The target is a bacterial DUF3783 domain-containing protein: MADGTFEKVTHSDRPFYGARKLLICGFSSKAQVKFKNLLQMVNITDLPIVWATSGEDETCLSDLFAQPDNTGSGVSSTLPRAIVLSGITNNELHRLMDMARKTGMKPVLWAVLTPTSETWTLKSLLGELAAERRAMQQKK

The starting design is an 80-residue minibinder: SKENEEAVVFVFKKFHKNYVIVTVVIDGEAYSLKVKNVKEAREEAEKFLKEFAKEEGYREENLHVEEISILGPDYKSPFQ

The two are predicted to dock like this:
Amino acid sequence: MADGTFEKVTHSDRPFYGARKLLICGFSSKAQVKFKNLLQMVNITDLPIVWATSGEDETCLSDLFAQPDNTGSGVSSTLPRAIVLSGITNNELHRLMDMARKTGMKPVLWAVLTPTSETWTLKSLLGELAAERRAMQQKK
Amino acid sequence: SKENEEAVVFVFKKFHKNYVIVTVVIDGEAYSLKVKNVKEAREEAEKFLKEFAKEEGYREENLHVEEISILGPDYKSPFQ
């Protein structure tokens, strides 16, 4: 099973699951401004952003994603740094990640919103992403 | 030769109850493999990218890998 060969598959530029929006955690107010500038640099427009605040870790993702554009803006957060993607395309993600690398954006945990994860609390999702990273770094 | 070229590589990891589907996206193409767990997803993606770089003429350090997590419909966390 694990020693199989990668197979080429159809690559689609259909949007990911969900309404077009990002949920961003753990960004300082200064980092929020830099991120908005980054989106402009790669010509990603009309992309709503919800900025999770420290008091929202028990809120489920579906409720967070229902909030209007720029909810939580200007408030620094101590949550883990993460970006949850909804309703954007692979092309947009590529442009975003490429520019984030070129401008030296600090590492974040990346996840795609799914019908499964949207029912989770933010705390549970962030915990799973962090646990996943630890498991991958563990030698056996 | 792509010796001086850089590429952003997506490594999508779609978690299911008992397996992971790892998909590597590079140069506009997507390649998938079913593996047992996240450790094998990382190992197999790294092996694939080393060979891809060799065949296409990239330097390995110019492949910028970003990992993205996707929780599948039957996923139950083994980490909590």

The site has three parts. The target's N-terminal loop pairs, backbone to backbone, with binder strand 3 and rests its F6 among mostly hydrophobic side chains. A target helix bearing L93, M97 and R101 faces binder strands 1 and 4. Strand 4 also pairs with target W110 and V112, then runs toward target W120 and the helix carrying E128 and E132. All structures and binding outcomes here are computer predictions, not measurements. Each trial makes one or two swaps in the working design, the best binder so far, and is compared with it.

In trial 1, A30E is predicted to diminish binding. This strand 3 position keeps its backbone hydrogen bond to target V9, but glutamate hydrogen-bonds to target H11 where alanine packed against it. Binder V25 also loses H11, so the longer, charged side chain may disturb local packing.

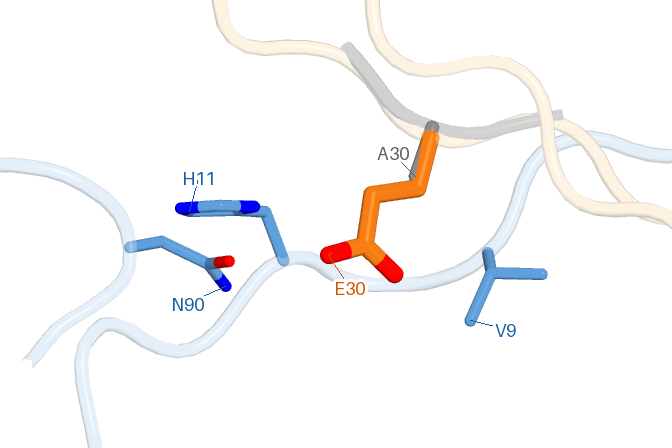
A30E near target V9, H11 and N90, with the old side chain gray, the new one orange and target residues blue. These views use one predicted model apiece and draw its polar contacts as dashes; only those that persist from model to model count as bonds in the text.

Trial 2, E44I, leaves predicted binding unchanged. The glutamate in binder helix 1 lies against target A2 and F6, while isoleucine keeps only F6. Extra hydrophobicity brings no evident benefit, and E44 stays.

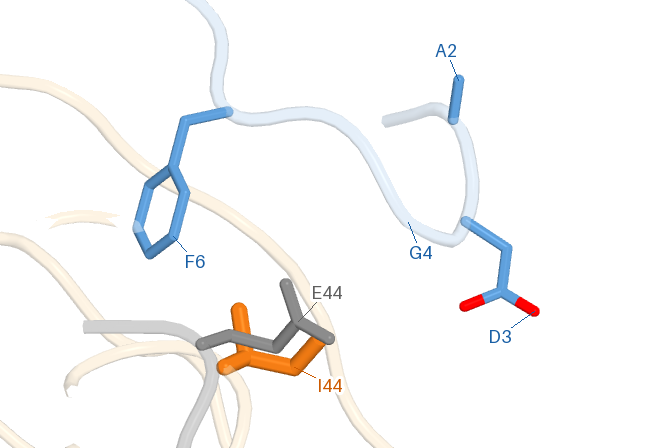
E44I beside target A2, D3, G4 and F6.

With V25N+F48Y in trial 3, computed binding goes down. On strand 2, residue 25 trades target H11 for H94, while the helix 1 ring at 48 still meets target F6. Both swaps add polarity to packing positions, and either could be responsible.

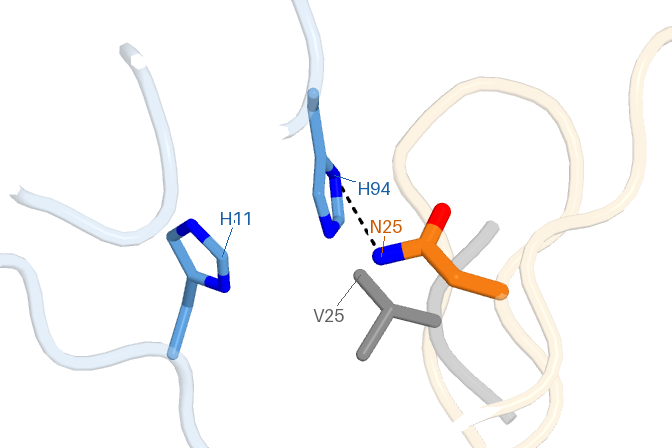
V25N with target H11 and H94.

Trial 4 makes F15L+E66K, and predicted affinity is about the same. Binder F15 on strand 1 rests on target E132, and E66 on strand 4 on target M97. Neither replacement holds a steady contact, but the binder shifts and its V8 reaches M97, perhaps compensating. Neither swap is kept.

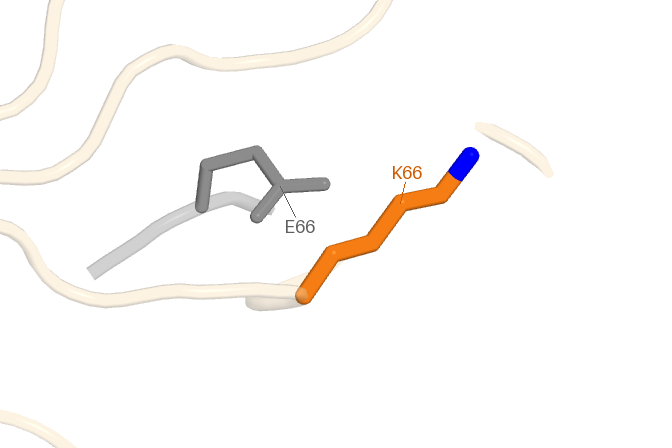
E66K, with the old binder laid onto the new pose and no target residue near enough to draw.

Predicted binding is reduced by S69E in trial 5. The strand 4 serine pairs its backbone with target W110 and V112 and hydrogen-bonds to target E132. Glutamate preserves the pairing but replaces that last bond with a negative charge close to E132, which probably repels it.

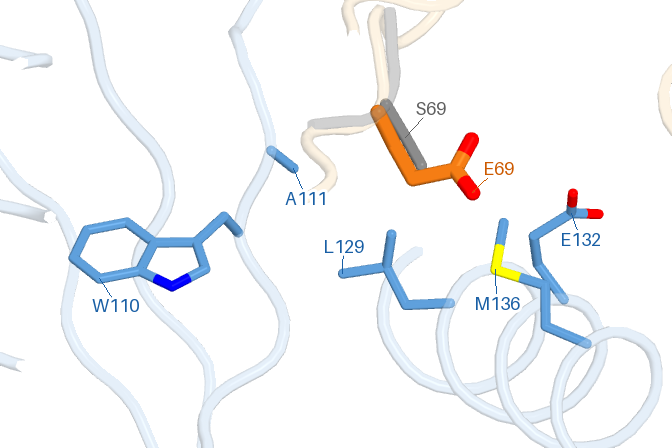
S69E among target W110, A111, L129, E132 and M136.

Trial 6 tries S69G, and predicted affinity is much lower. Both the strand pairing and the bond to target E132 disappear, and the binder shifts. Glycine has no hydroxyl to offer, and its flexibility may loosen the strand.

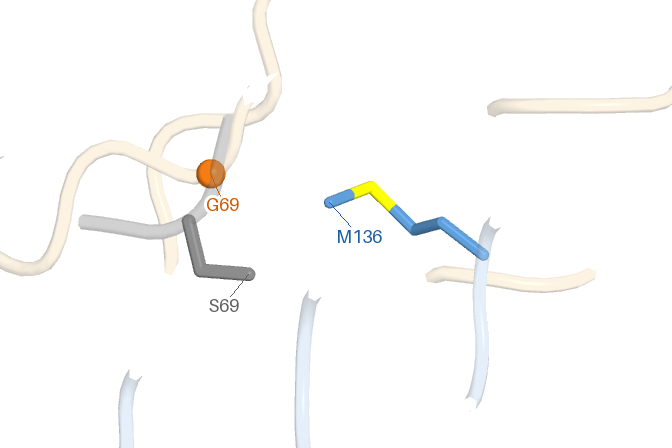
S69G and target M136, with the old binder laid onto the new pose.

In trial 7, E6Y+K39E is predicted to diminish binding greatly. Binder loop residue E6 forms a salt bridge with target R101, which tyrosine only grazes. Residue 39, on helix 1, merely brushes the target's terminal lysines before and after. The binder shifts and its F12 loses its packing. The broken bridge is a plausible cause, but the swaps are not tested separately.

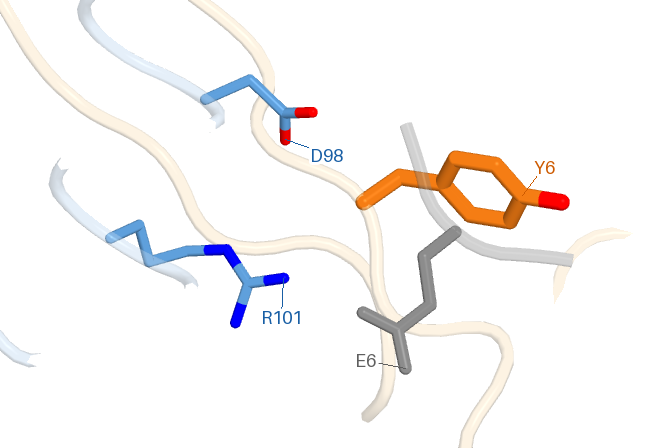
E6Y near target D98 and R101.

Trial 8 combines E67L+S69M, and computed binding falls. Residue 67 lets go of target M136, while methionine loses the serine's hydrogen bonds to target W110, V112 and E132 as the binder moves. Disrupted pairing along strand 4 may explain the decline.

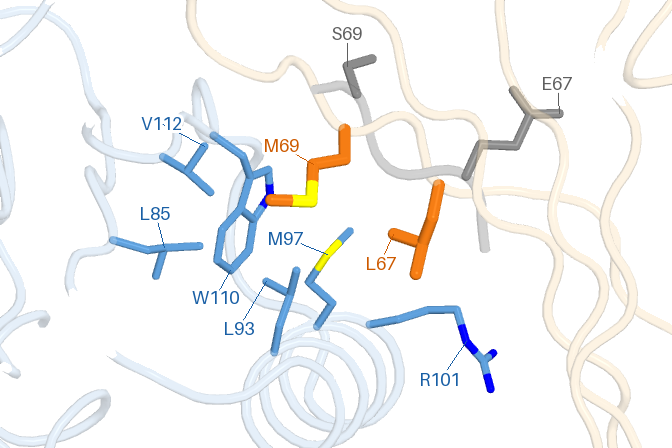
E67L+S69M near target M97, R101, W110 and V112, with the old binder laid onto the new pose.

For A30V+S32W in trial 9, predicted binding is sharply reduced. Both strand 3 positions keep their backbone bonds, to target V9 and E7 respectively, and the larger side chains add packing. Yet binder V25 loses target H11 and binder E44 loses target F6, suggesting that the bulk displaces the target's loop.

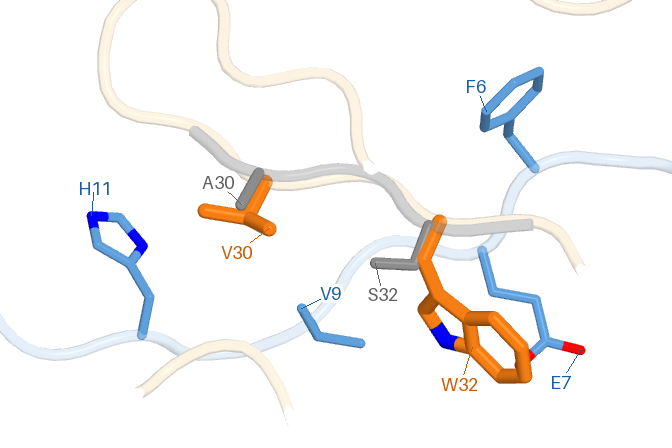
A30V+S32W along target F6, E7, V9 and H11.

Trial 10, F48V, makes no real difference to predicted affinity. Valine still reaches target F6 from helix 1, so a ring seems unnecessary here. The working design keeps F48.

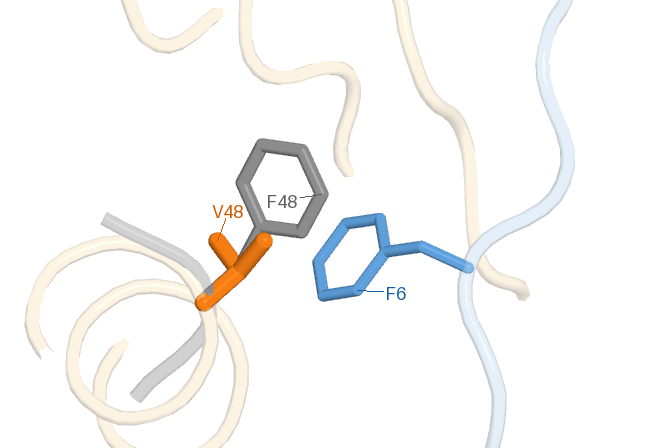
F48V next to target F6.

With F12N+H64D in trial 11, computed binding goes down steeply. Binder F12 on strand 1 lies against target F16 and L93, whereas asparagine finds no lasting partner. On strand 4, aspartate keeps the histidine's contact with target R101 and adds a salt bridge. The lost hydrophobic packing looks the likelier cause, though it is not isolated.

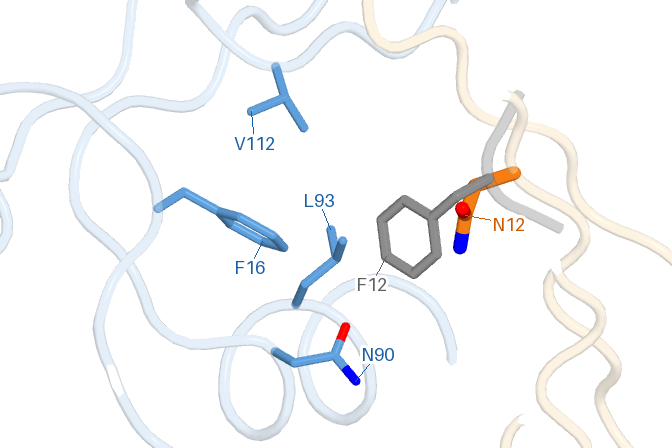
F12N with target F16, N90, L93 and V112.

In trial 12, V38L+L71F is predicted to boost binding greatly. Leucine at 38, on helix 1, touches target E132 and M136 just as valine does. At the end of strand 4, phenylalanine retains the backbone bond to target T114 and the packing against S117 and W120, and also reaches target L125, E128 and L129. The binder's tail gains contacts with target S124 and W120. The ring probably fills this largely hydrophobic pocket more fully, although V38L may contribute. Both swaps enter the working design.

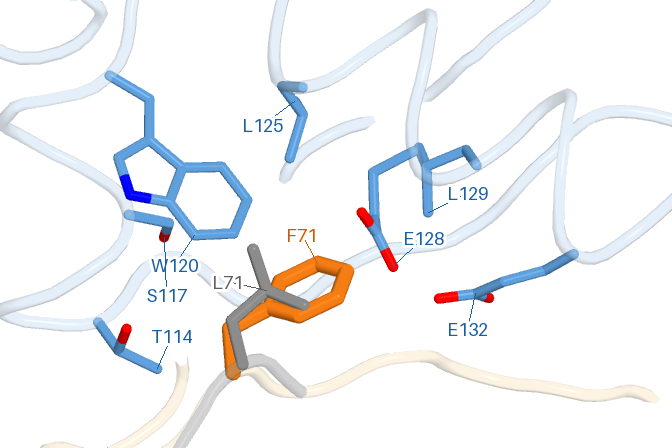
L71F among target T114, S117, W120, L125, E128 and L129.

Trial 13 makes E66F, and predicted affinity is higher. Both side chains lie against target M97, but a nonpolar ring likely suits methionine better than a carboxylate does. On binder strand 1, V8 gains target H94 and F10 gains target N90. The swap is carried forward.

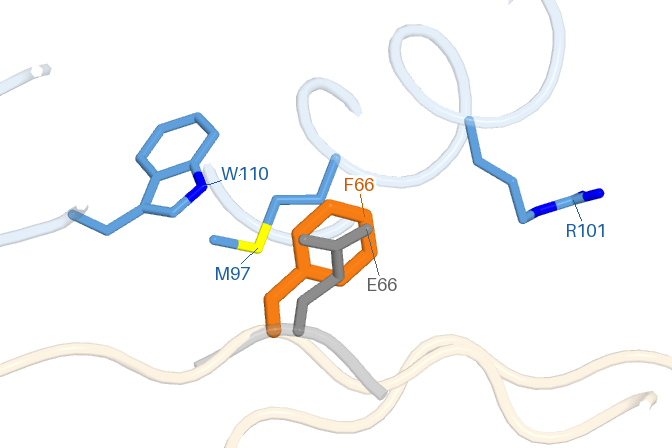
E66F beside target M97, R101 and W110.

Predicted binding is unchanged by R42H+Q80I in trial 14. Histidine on helix 1 stays against target M136 but lacks the arginine's hydrogen bond to the backbone of target E132. The binder's terminal residue touches target W120 either way. Neither swap is adopted.

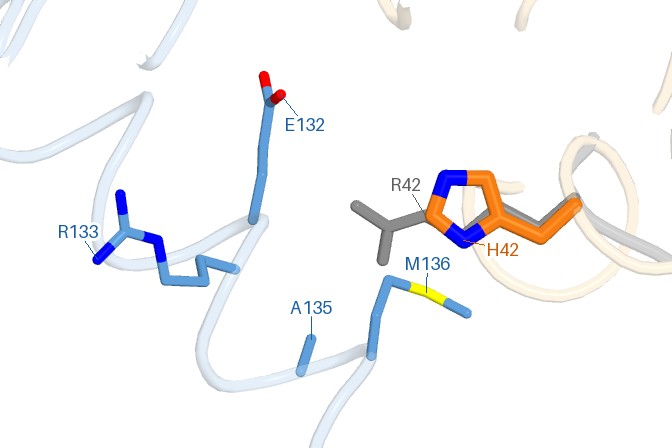
R42H near target E132, R133, A135 and M136.

Trial 15, Y31F, leaves computed binding level. Either ring on strand 3 lies along target F6, E7 and K8, so the hydroxyl appears dispensable. Y31 remains.

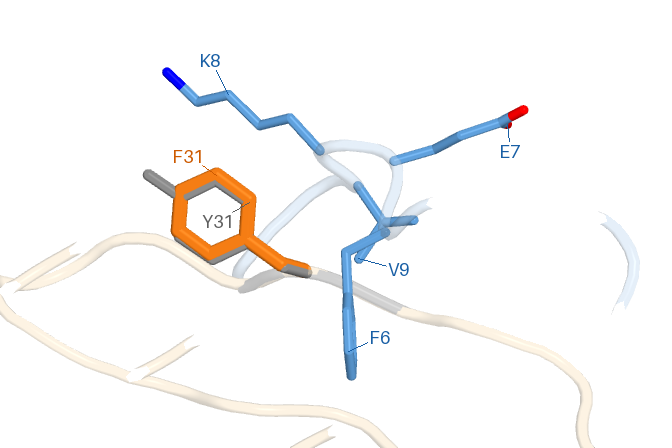
Y31F along target F6, E7, K8 and V9.

With E40F+F48H in trial 16, predicted affinity holds steady. On helix 1, E40 only skims target M1, and phenylalanine finds no stable contact. Histidine at 48 still meets target F6, again suggesting a tolerant position. The pair is set aside.

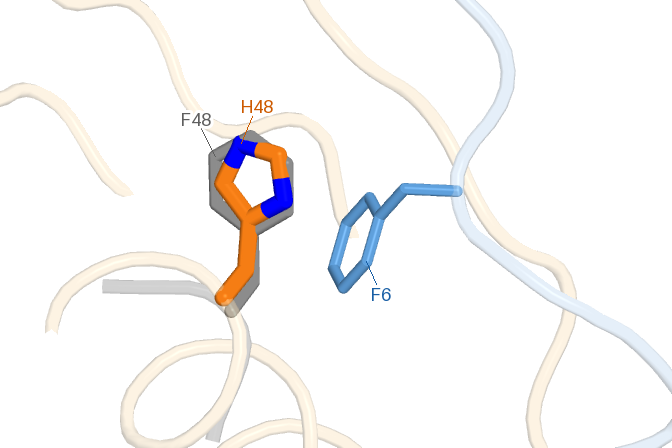
F48H next to target F6.

In trial 17, K13F has little effect on predicted binding. The strand 1 lysine's salt bridge to target E132 is lost with nothing in its place, so that bridge may contribute little. K13 is retained.

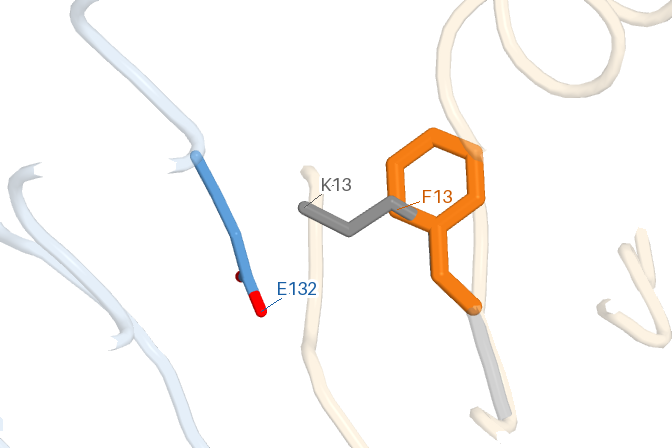
K13F with target E132.

Trial 18 tries K39R, and computed binding is much the same. The helix 1 lysine has no steady partner, and arginine only brushes target A135, M136 and Q138, as might be expected at the rim of an interface. The swap is dropped.

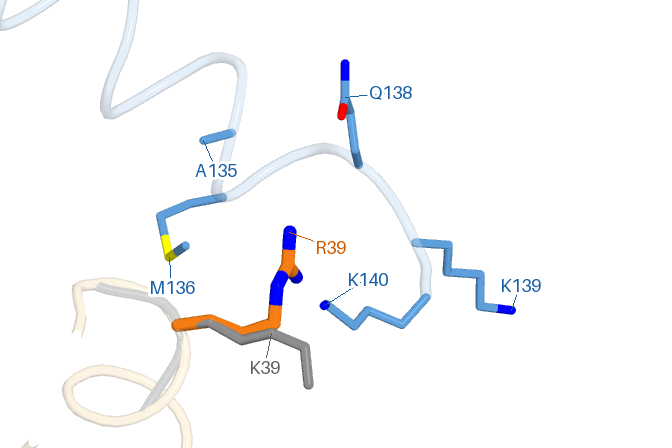
K39R near target A135, M136, Q138, K139 and K140.

For F12I+F71Q in trial 19, predicted affinity is lower. Isoleucine fails to keep the contacts with target F16 and L93. Glutamine holds the backbone bond to target T114 and still touches W120, but gives up target S117, L125, E128 and L129. Each swap removes a well-packed ring, so either or both may account for the drop, and neither is kept.

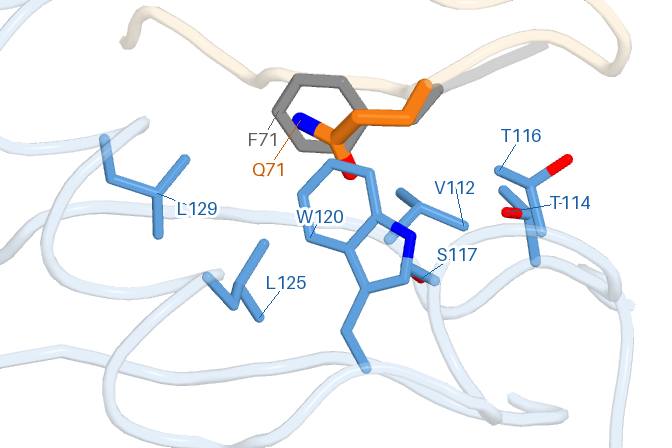
F71Q among target T114, S117, W120, L125 and L129.

The best design overall carries V38L+E66F+L71F, and its predicted binding is greatly improved over the start: SKENEEAVVFVFKKFHKNYVIVTVVIDGEAYSLKVKNLKEAREEAEKFLKEFAKEEGYREENLHVFEISIFGPDYKSPFQ

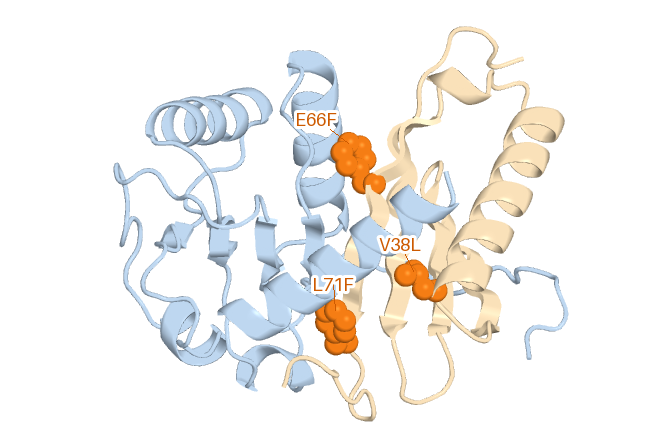
The final complex, with the target pale blue, the binder pale orange and side chains that differ from the start as orange spheres.

The predictions favor a binder that pairs its backbone with the target in two places, through binder 30 and 32 to target V9 and E7, and through binder 69 to target W110 and V112. Small side chains fare best there, with alanine at 30, serine at 32 and, at 69, a serine that can hydrogen-bond to target E132.

Around these anchors, the predictions favor phenylalanine at binder 71 for the pocket of target W120, L125 and L129, at 66 for target M97, and at 12 for target F16 and L93. They also support leucine at 38 and a glutamate at 6 facing target R101. Of these five preferences, only the one at 66 rests on a swap made alone. Binder positions 13, 31, 42, 44, 48 and 80 accept some variation without predicted gain. The changes to avoid are added bulk at 30 and 32, glycine or a long or acidic residue at 69, and loss of the rings at 12 and 71.